Engineer: The target is the biotin carboxyl carrier protein of acetyl-CoA carboxylase from Saccharopolyspora erythraea, with this sequence: MKATSEGVFYRRPAPDADPYVAEGGHVDAGQTVGVIETMKTYSQVRTESSGTAARFLLDDGEEVRTGQNLLEVDDE

The starting design is a 93-residue minibinder: SDAEAEEDARNLRILERAEAYIERASAWLDSGDSGGPGALEQIEFYKMVLRFYAYDAKKIAKNPKFKKRASKILKRAEAVLKRLEKLEKKLNQ

Computed backbone of the complex, before any changes:
């Protein structure tokens, strides 16, 4: 699953919150799994398919580029 | 060590981004845009990101190499967060 924009990635809504989805957790198509921040705005990162969120390749606060892999989803 | 150098570079990058973001949020609070349309949405966005920078600054401050700079950033982030929360309450009344 790839980033659709550049910026800074967050997998949770706050540092003391649970992530939007845990590694090994189930995701539904269209489910929010993170956000990308661009200094002025941010956009939700949503899955295209249902499956298992196997592994996040980035952690909170890491920079991303368009097309960079964010999350490995094992499709059902 | 190479691992120490990589950690130092990451810490420095985080602190530099935090300083820039704090300055941006503070400038927005001082601007007319903070009283305009969409202000509540912008406040939520600034609060989210500043909470992450405050969290990171607190962790980084445990490293003696960065303690002074990170502690200053933490205090600045908390001050801007308080200003954002105060404005949010005013706009929601």
């Amino acid at each position: 699953m790839k980033a659709t924009s550049e910026g800074v990635f967050y997998r949770r809504p706050a540092p003391d919150a649970d992530p939007y989805v845990a590694e090994g957790g189930h995701v539904d198509a269209g489910q929010t799994v993170g956000v990308i921040e661009t200094m002025k705005t941010y956009s939700q990162v949503r899955t295209e398919s249902s499956g298992t969120a196997a592994r996040f390749l980035l952690d909170d606060g890491e920079e991303v580029r368009t097309g960079q892999n964010l999350l490995e989803v094992d499709d059902e | 060590s190479d691992a120490e150098a990589e950690e130092d570079a990451r810490n420095l990058r985080i602190l530099e981004r935090a300083e820039a973001y704090i300055e941006r949020a503070s400038a927005w609070l001082d601007s007319g845009d903070s009283g305009g349309p969409g202000a509540l949405e912008q406040i939520e966005f600034y609060k989210m990101v500043l909470r992450f920078y405050a969290y990171d600054a607190k962790k980084i401050a445990k490293n003696p190499k960065f303690k002074k700079r990170a502690s200053k950033i933490l205090k600045r982030a908390e001050a801007v967060l308080k200003r954002l929360e105060k404005l949010e309450k005013k706009l929601n009344q």

How does it sit?

Analyst: All structures and binding outcomes here are computed predictions, not measurements. The binder lays two helices against the target's strands and loops. On helix 1, Arg17 forms a salt bridge with target Glu63 and a hydrogen bond to the Gly61 backbone. Binder Tyr21 rests on target Glu37 and Met39, and binder Arg24 on Met39 and Lys40. On helix 2, Phe45, Met48, Val49, Phe52 and Tyr55 cover a surface running from target Tyr42 past Glu37 and Tyr10 to Pro15.

Engineer: How does E16A/R24Y look for binding?

Analyst: Promising: predicted binding improves, making this the best design so far. Binder Tyr24 gives up arginine's hydrogen bond to the target's Met39 backbone but still lies against Met39 and Lys40. A neutral ring may suit that positively charged neighbor better. Binder position 16 has no steady contact either way, and the two swaps' contributions can't be separated.

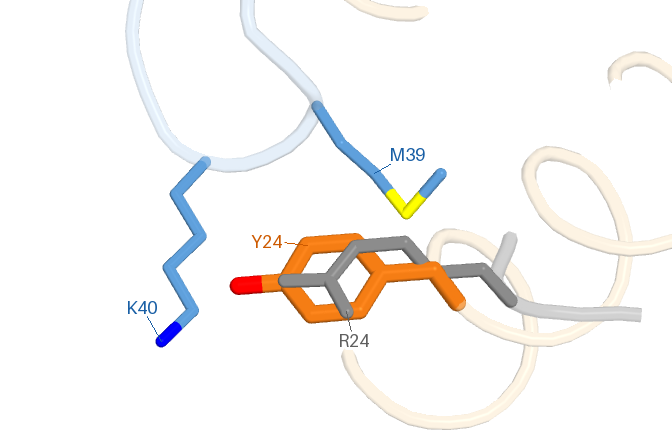
R24Y beside target Met39 and Lys40, with the old side chain gray, the new one orange and target residues blue. Throughout, dashed lines are the polar contacts of just the one model drawn; the text follows the consensus of the predictions, so the two can differ.

Engineer: If you tried Y21K/Y24R next, what would you anticipate?

Analyst: A predicted improvement, and both swaps carry forward. Where tyrosine only packed, binder Lys21 forms a salt bridge with target Glu37 and hydrogen bonds to the Thr38 and Met39 backbone. Binder Tyr53 also gains a hydrogen bond to Glu37, and helix 2 packs more extensively. Arg24 brings positive charge back beside target Lys40, so I suspect the lysine's new bonds outweigh a cost there.

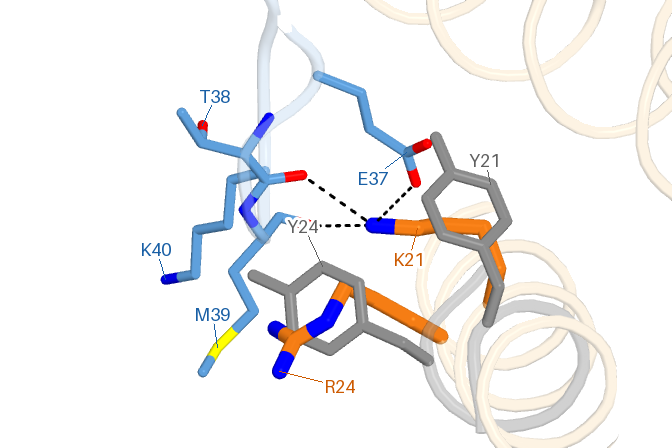
Y21K/Y24R with target Glu37, Thr38, Met39 and Lys40.

Engineer: Is K21A/Y53K expected to increase affinity?

Analyst: No, a large decrease is expected. Binder Ala21 hardly reaches target Glu37 and loses the lysine's bonds, while binder Arg17 lets go of the target's Gly61 backbone. The new Lys53 pairs with Glu37 and hydrogen-bonds to target Tyr10, but a salt bridge from helix 2 apparently can't replace what is lost.

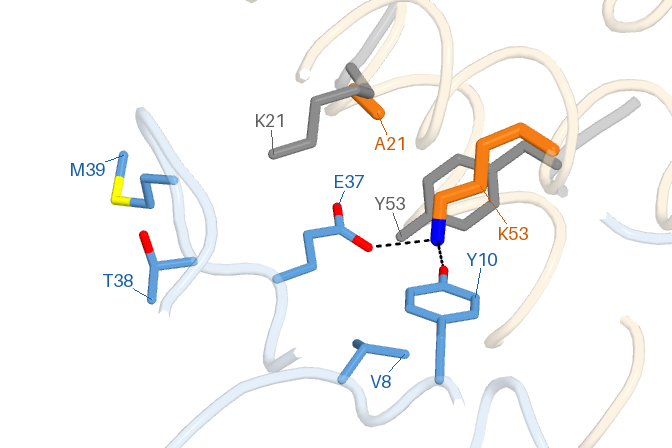
K21A/Y53K with target Val8, Tyr10, Glu37, Thr38 and Met39.

Engineer: Should R24Y/Y46L be considered a downgrade from the best design so far?

Analyst: No, it's a predicted upgrade, and both swaps stay. Binder Tyr24 keeps the packing on target Met39 and Lys40 while removing the like-charge pairing, which plausibly helps. Binder position 46 has no steady target contact before or after, though an indirect contribution is possible.

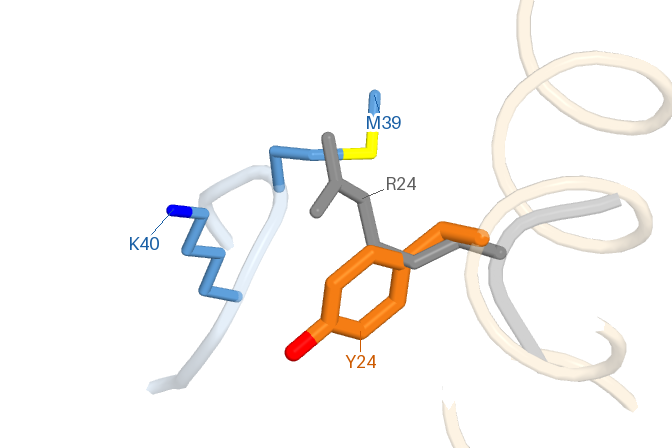
R24Y against target Met39 and Lys40.

Engineer: Is the binder improved by K21F/Y24H?

Analyst: It appears not; predicted binding worsens sharply. Binder Phe21 retains contact with target Met39, but its ring can't pair with Glu37 or donate hydrogen bonds to the backbone. Binder Tyr53 loses its bond to Glu37 too. His24 adds a hydrogen bond to the target's Met39 backbone, which doesn't rescue the mutant.

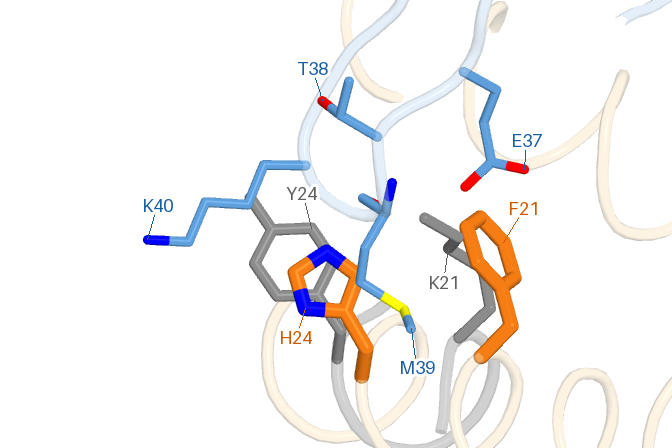
K21F/Y24H with target Glu37, Thr38, Met39 and Lys40.

Engineer: Assume K21A/Y53K is introduced again, now with Tyr24 and Leu46 in place. Is binding predicted to drop?

Analyst: Yes, steeply. Binder Lys53 again reaches target Glu37 and Tyr10, and binder Arg13 gains a salt bridge with target Glu63. But Ala21 has no steady contact, and binder Arg17 and Gln42 lose their hydrogen bonds to the target backbone. This suggests that where the positive charge sits matters more than simply having one near Glu37.

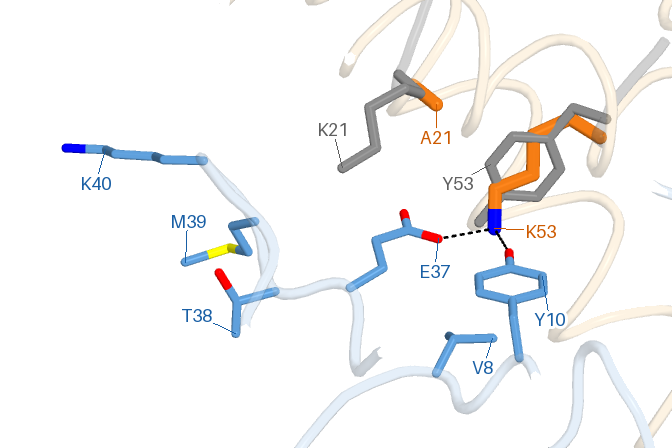
K21A/Y53K with target Val8, Tyr10, Glu37, Thr38, Met39 and Lys40.

Engineer: How does R17Q/R51K look?

Analyst: Unremarkable: predicted binding is about the same, so neither swap is kept. Binder Gln17 hydrogen-bonds to target Glu63 but lacks arginine's salt bridge and its contacts with Val8 and Gly61. Binder Arg13 steps in at Glu63 and Gly61, and Lys51 settles against target Pro15, which may offset the loss.

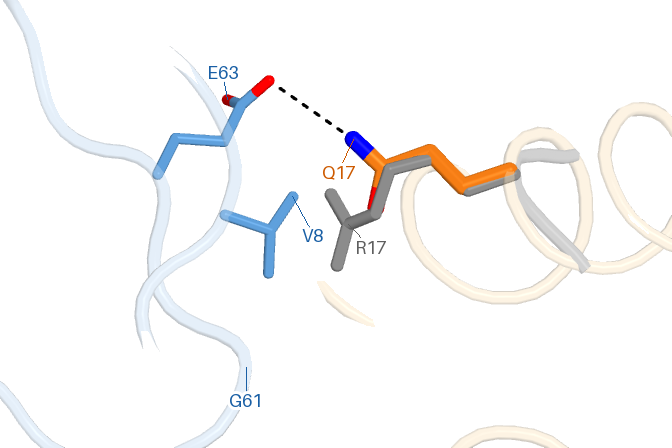
R17Q near target Val8, Gly61 and Glu63.

Engineer: What would you anticipate from K21L/Y24N?

Analyst: A large predicted decline. Binder Leu21 touches target Met39 but offers no charge or hydrogen bonds in place of lysine's. The shorter Asn24 only grazes Met39 and no longer packs against target Lys40. Both losses probably loosen helix 1's hold on this loop.

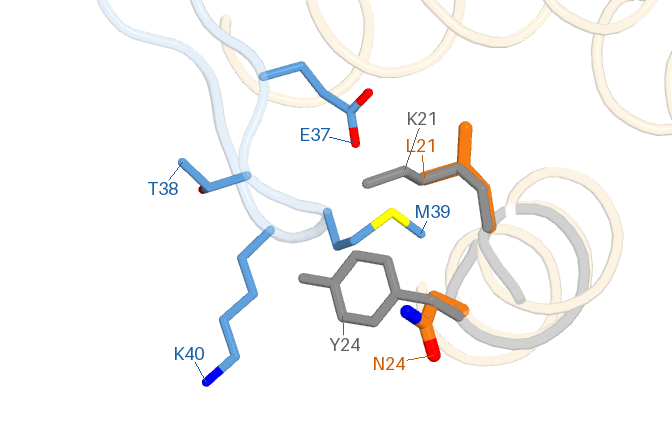
K21L/Y24N with target Glu37, Thr38, Met39 and Lys40.

Engineer: Is Q42D/Y55H expected to raise affinity?

Analyst: No, a decrease is expected. Binder Gln42 hydrogen-bonds to the target's Lys40 backbone, whereas the shorter Asp42 makes no steady contact. Binder His55 still sits on target Pro15, though a smaller, more polar ring may cover proline less well. Either swap could be responsible.

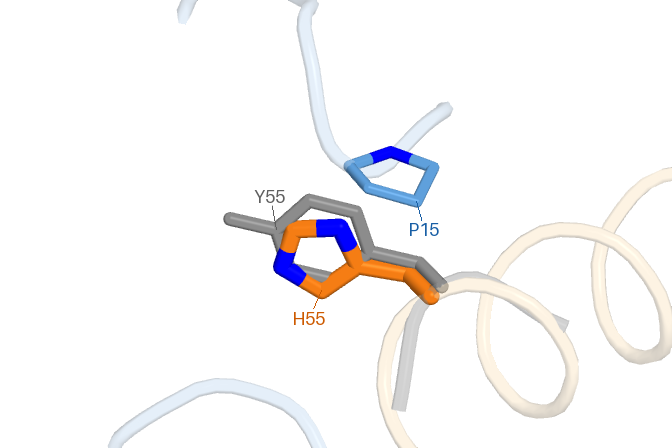
Y55H against target Pro15.

Engineer: Would M48F/Y55F be a downgrade?

Analyst: No, a predicted upgrade, and it becomes the best design so far. Binder Phe48 meets the same target residues as methionine: Tyr10, Pro13, Val35 and Tyr42. A rigid ring may fill that largely hydrophobic patch better. Binder Phe55 stays on target Pro15 without the hydroxyl, and Arg51 now packs there too, while Phe45 leaves target Glu37. Neither swap can take sole credit.

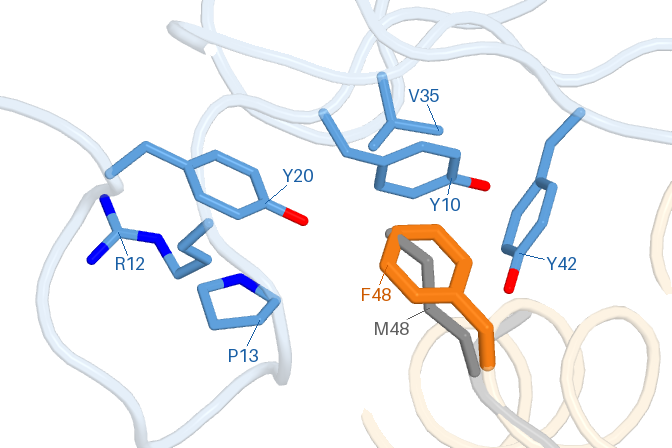
M48F among target Tyr10, Arg12, Pro13, Tyr20, Val35 and Tyr42.

Engineer: Does K21Y/F52V improve the binder?

Analyst: It appears not; predicted binding is much worse, and the mutant has no reliable placement on the target. It removes both Lys21's polar anchor and binder Phe52, which spans target Tyr10, the Arg12 to Pro15 loop and Asp60. Valine is probably too small for that surface, but the new contacts can't be read.

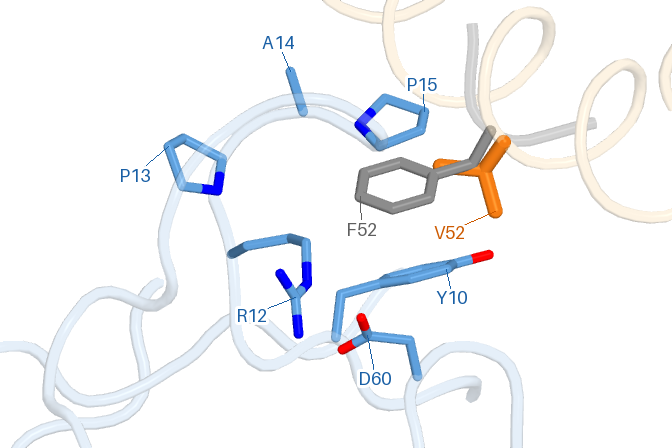
F52V with target Tyr10, Arg12, Pro13, Ala14, Pro15 and Asp60.

Engineer: Assume Y24L/F52D is introduced. Is binding predicted to drop?

Analyst: Yes, heavily, and the binder's position is again uncertain. Binder Asp52 would replace a broad nonpolar ring with a small negative group near target Asp60, which seems unfavorable even with target Arg12 nearby. Leu24 also removes the ring from target Met39 and Lys40, at unknown cost.

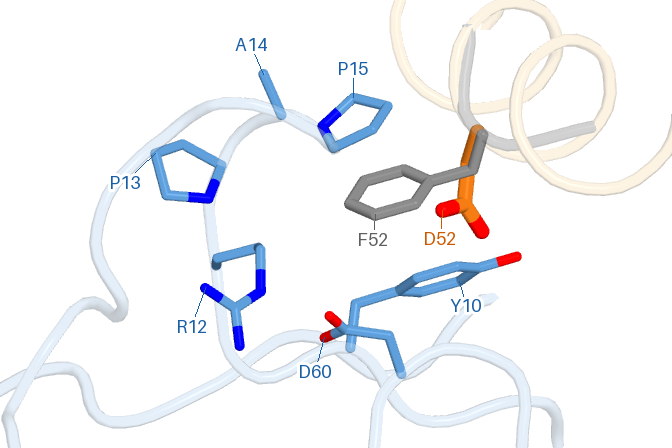
F52D laid onto the earlier design's pose, with target Tyr10, Arg12, Pro13, Ala14, Pro15 and Asp60.

Engineer: How does K21W/V49K look for binding?

Analyst: Very poor: predicted binding deteriorates greatly, with no trustworthy arrangement of the complex. Tryptophan can't reproduce binder Lys21's salt bridge to target Glu37. Lys49 might seem a substitute, but binder Val49 already packs against Glu37, so there may be no room for a long side chain.

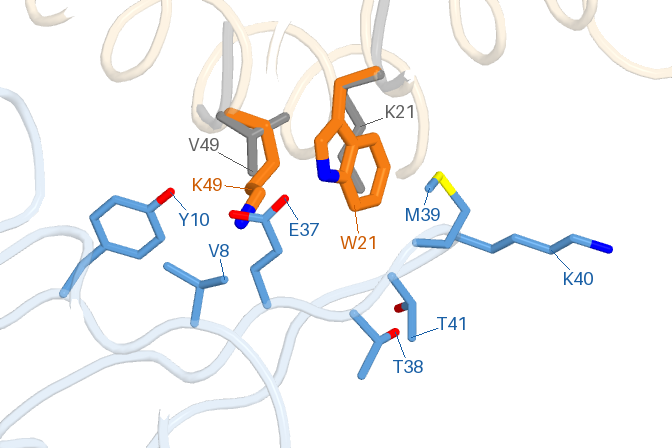
K21W/V49K laid onto the earlier design's pose, with target Val8, Tyr10 and Glu37 through Thr41.

Engineer: What would you anticipate if you tried V49T/Y53F?

Analyst: A steep predicted decline. Binder Thr49 trades valine's packing on target Glu37 for a hydrogen bond. Binder Phe53 lacks the hydroxyl that bonded to Glu37 and now only brushes it. A hydroxyl has effectively moved along the helix, and Glu37 seems to prefer the earlier arrangement of nonpolar contact at 49 and a donor at 53.

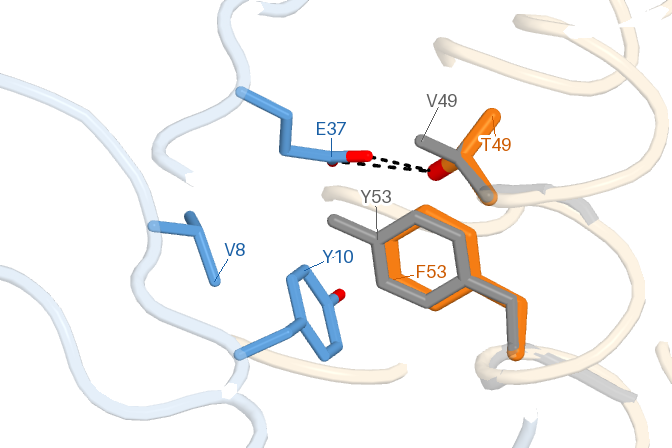
V49T/Y53F with target Val8, Tyr10 and Glu37.

Engineer: Is V49H/F55M expected to increase affinity?

Analyst: No, a large decrease is expected, and the mutant can't be positioned with confidence. Histidine may crowd the spot where binder Val49 meets target Glu37, while Met55 removes the ring lying on target Pro15. Without dependable contacts, both explanations are tentative.

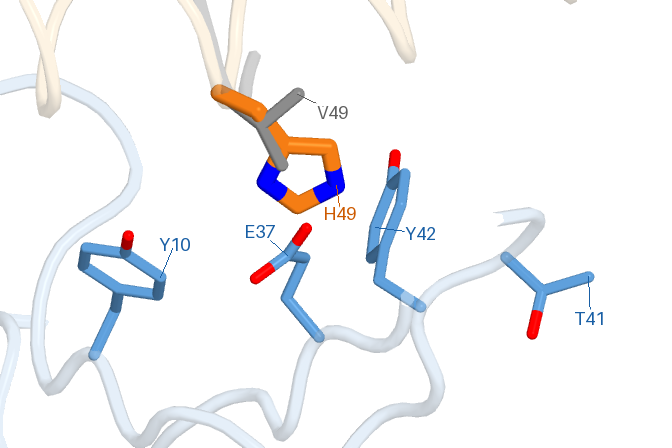
V49H near target Tyr10, Glu37, Thr41 and Tyr42.

Engineer: Should F48V/Y53R count as a downgrade?

Analyst: Yes, a large one in the predictions. Binder Val48 loses target Tyr10 and Val35 and scarcely reaches Pro13 and Tyr42, probably leaving that patch underfilled. Binder Arg53 gains a salt bridge with target Glu37 and a hydrogen bond to Tyr10. As with lysine there, those bonds don't make up for what the mutant loses.

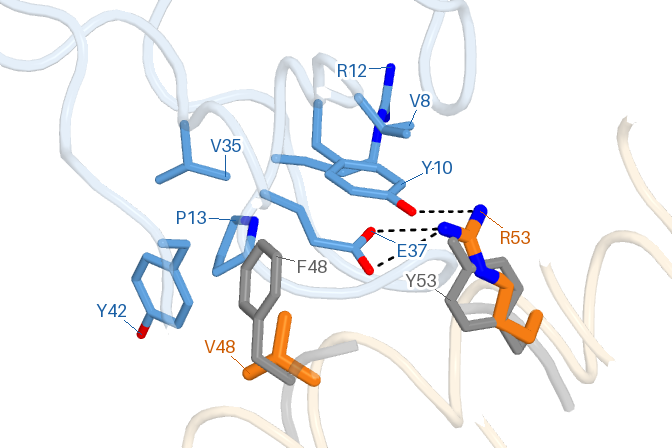
F48V/Y53R with target Val8, Tyr10, Arg12, Pro13, Val35, Glu37 and Tyr42.

Engineer: Is the binder improved by F45Y/F55M?

Analyst: It appears not; predicted binding falls a long way. Binder Tyr45 adds hydrogen bonds to target Glu37 and the Met39 backbone. However, binder Lys21 and Tyr24 stop packing on Met39, and binder Gln42 loses its bond to target Lys40. Accommodating the hydroxyl may disturb the fit around that loop. Met55 still touches target Pro15, but it appears in both this mutant and V49H/F55M, so it could share the blame.

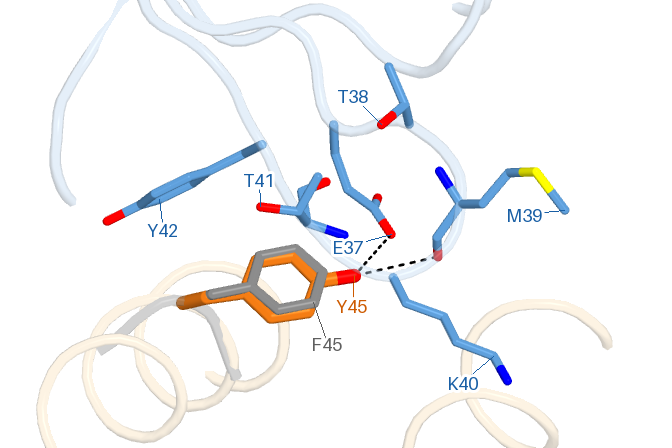
F45Y with target Glu37, Thr38, Met39, Lys40, Thr41 and Tyr42.

Engineer: Assume A20L/F52M is introduced. Is binding predicted to drop?

Analyst: Yes, it is predicted to drop. Binder position 20 only skims target Met39 with either side chain. Binder Met52 keeps target Tyr10, Arg12, Ala14 and Pro15 but loses Pro13 and Asp60. The decline is milder than in the valine and aspartate mutants, consistent with a need for hydrophobic bulk, although their partner swaps differ.

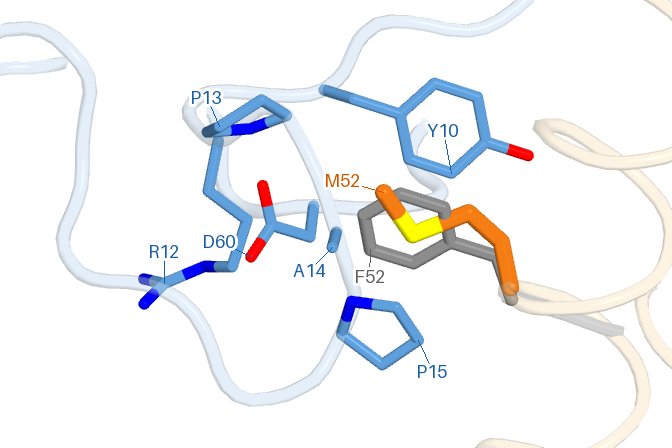
F52M with target Tyr10, Arg12, Pro13, Ala14, Pro15 and Asp60.

Engineer: Which design comes out best overall?

Analyst: The one carrying E16A/Y21K/R24Y/Y46L/M48F/Y55F relative to the start. Its predicted binding is far better than the starting design's, and its interface is modeled with confidence.

Its sequence is: SDAEAEEDARNLRILARAEAKIEYASAWLDSGDSGGPGALEQIEFLKFVLRFYAFDAKKIAKNPKFKKRASKILKRAEAVLKRLEKLEKKLNQ

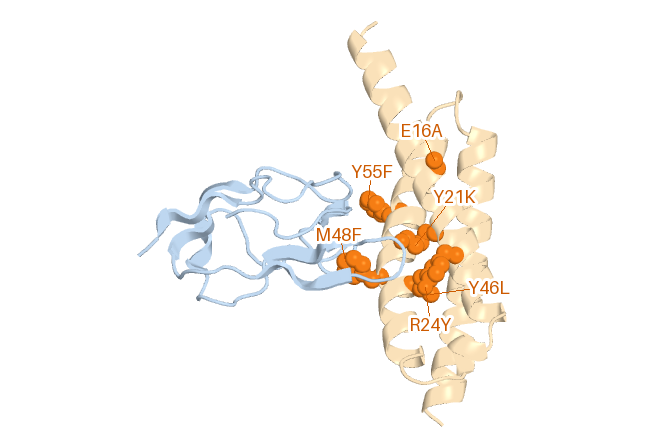
The whole final complex, with the target pale blue, the binder pale orange and side chains that differ from the start as orange spheres.

Engineer: So what does this target want from a binder?

Analyst: The predictions favor a well-placed polar anchor beside broad aromatic packing, though paired swaps leave each position's role an inference. The anchor is binder Lys21, reaching target Glu37 and the Thr38 and Met39 backbone. It is supported at Glu37 by a compact, nonpolar Val49 and the hydroxyl of Tyr53.

The binder's rings supply the packing: Tyr24 on target Met39 and Lys40, Phe45 along Met39 to Tyr42, Phe48 on the Tyr10, Pro13 and Val35 patch, Phe52 across the Arg12 to Pro15 loop, and Phe55 on Pro15. Binder Gln42 adds a backbone hydrogen bond, while Arg17 seems more replaceable.

The predictions argue against replacing Lys21 with a nonpolar or aromatic residue, moving its charge to 49 or 53, shrinking 48 or 52, or making 45 or 49 more polar. An extra hydrogen bond or salt bridge is not favored when it costs the surrounding fit.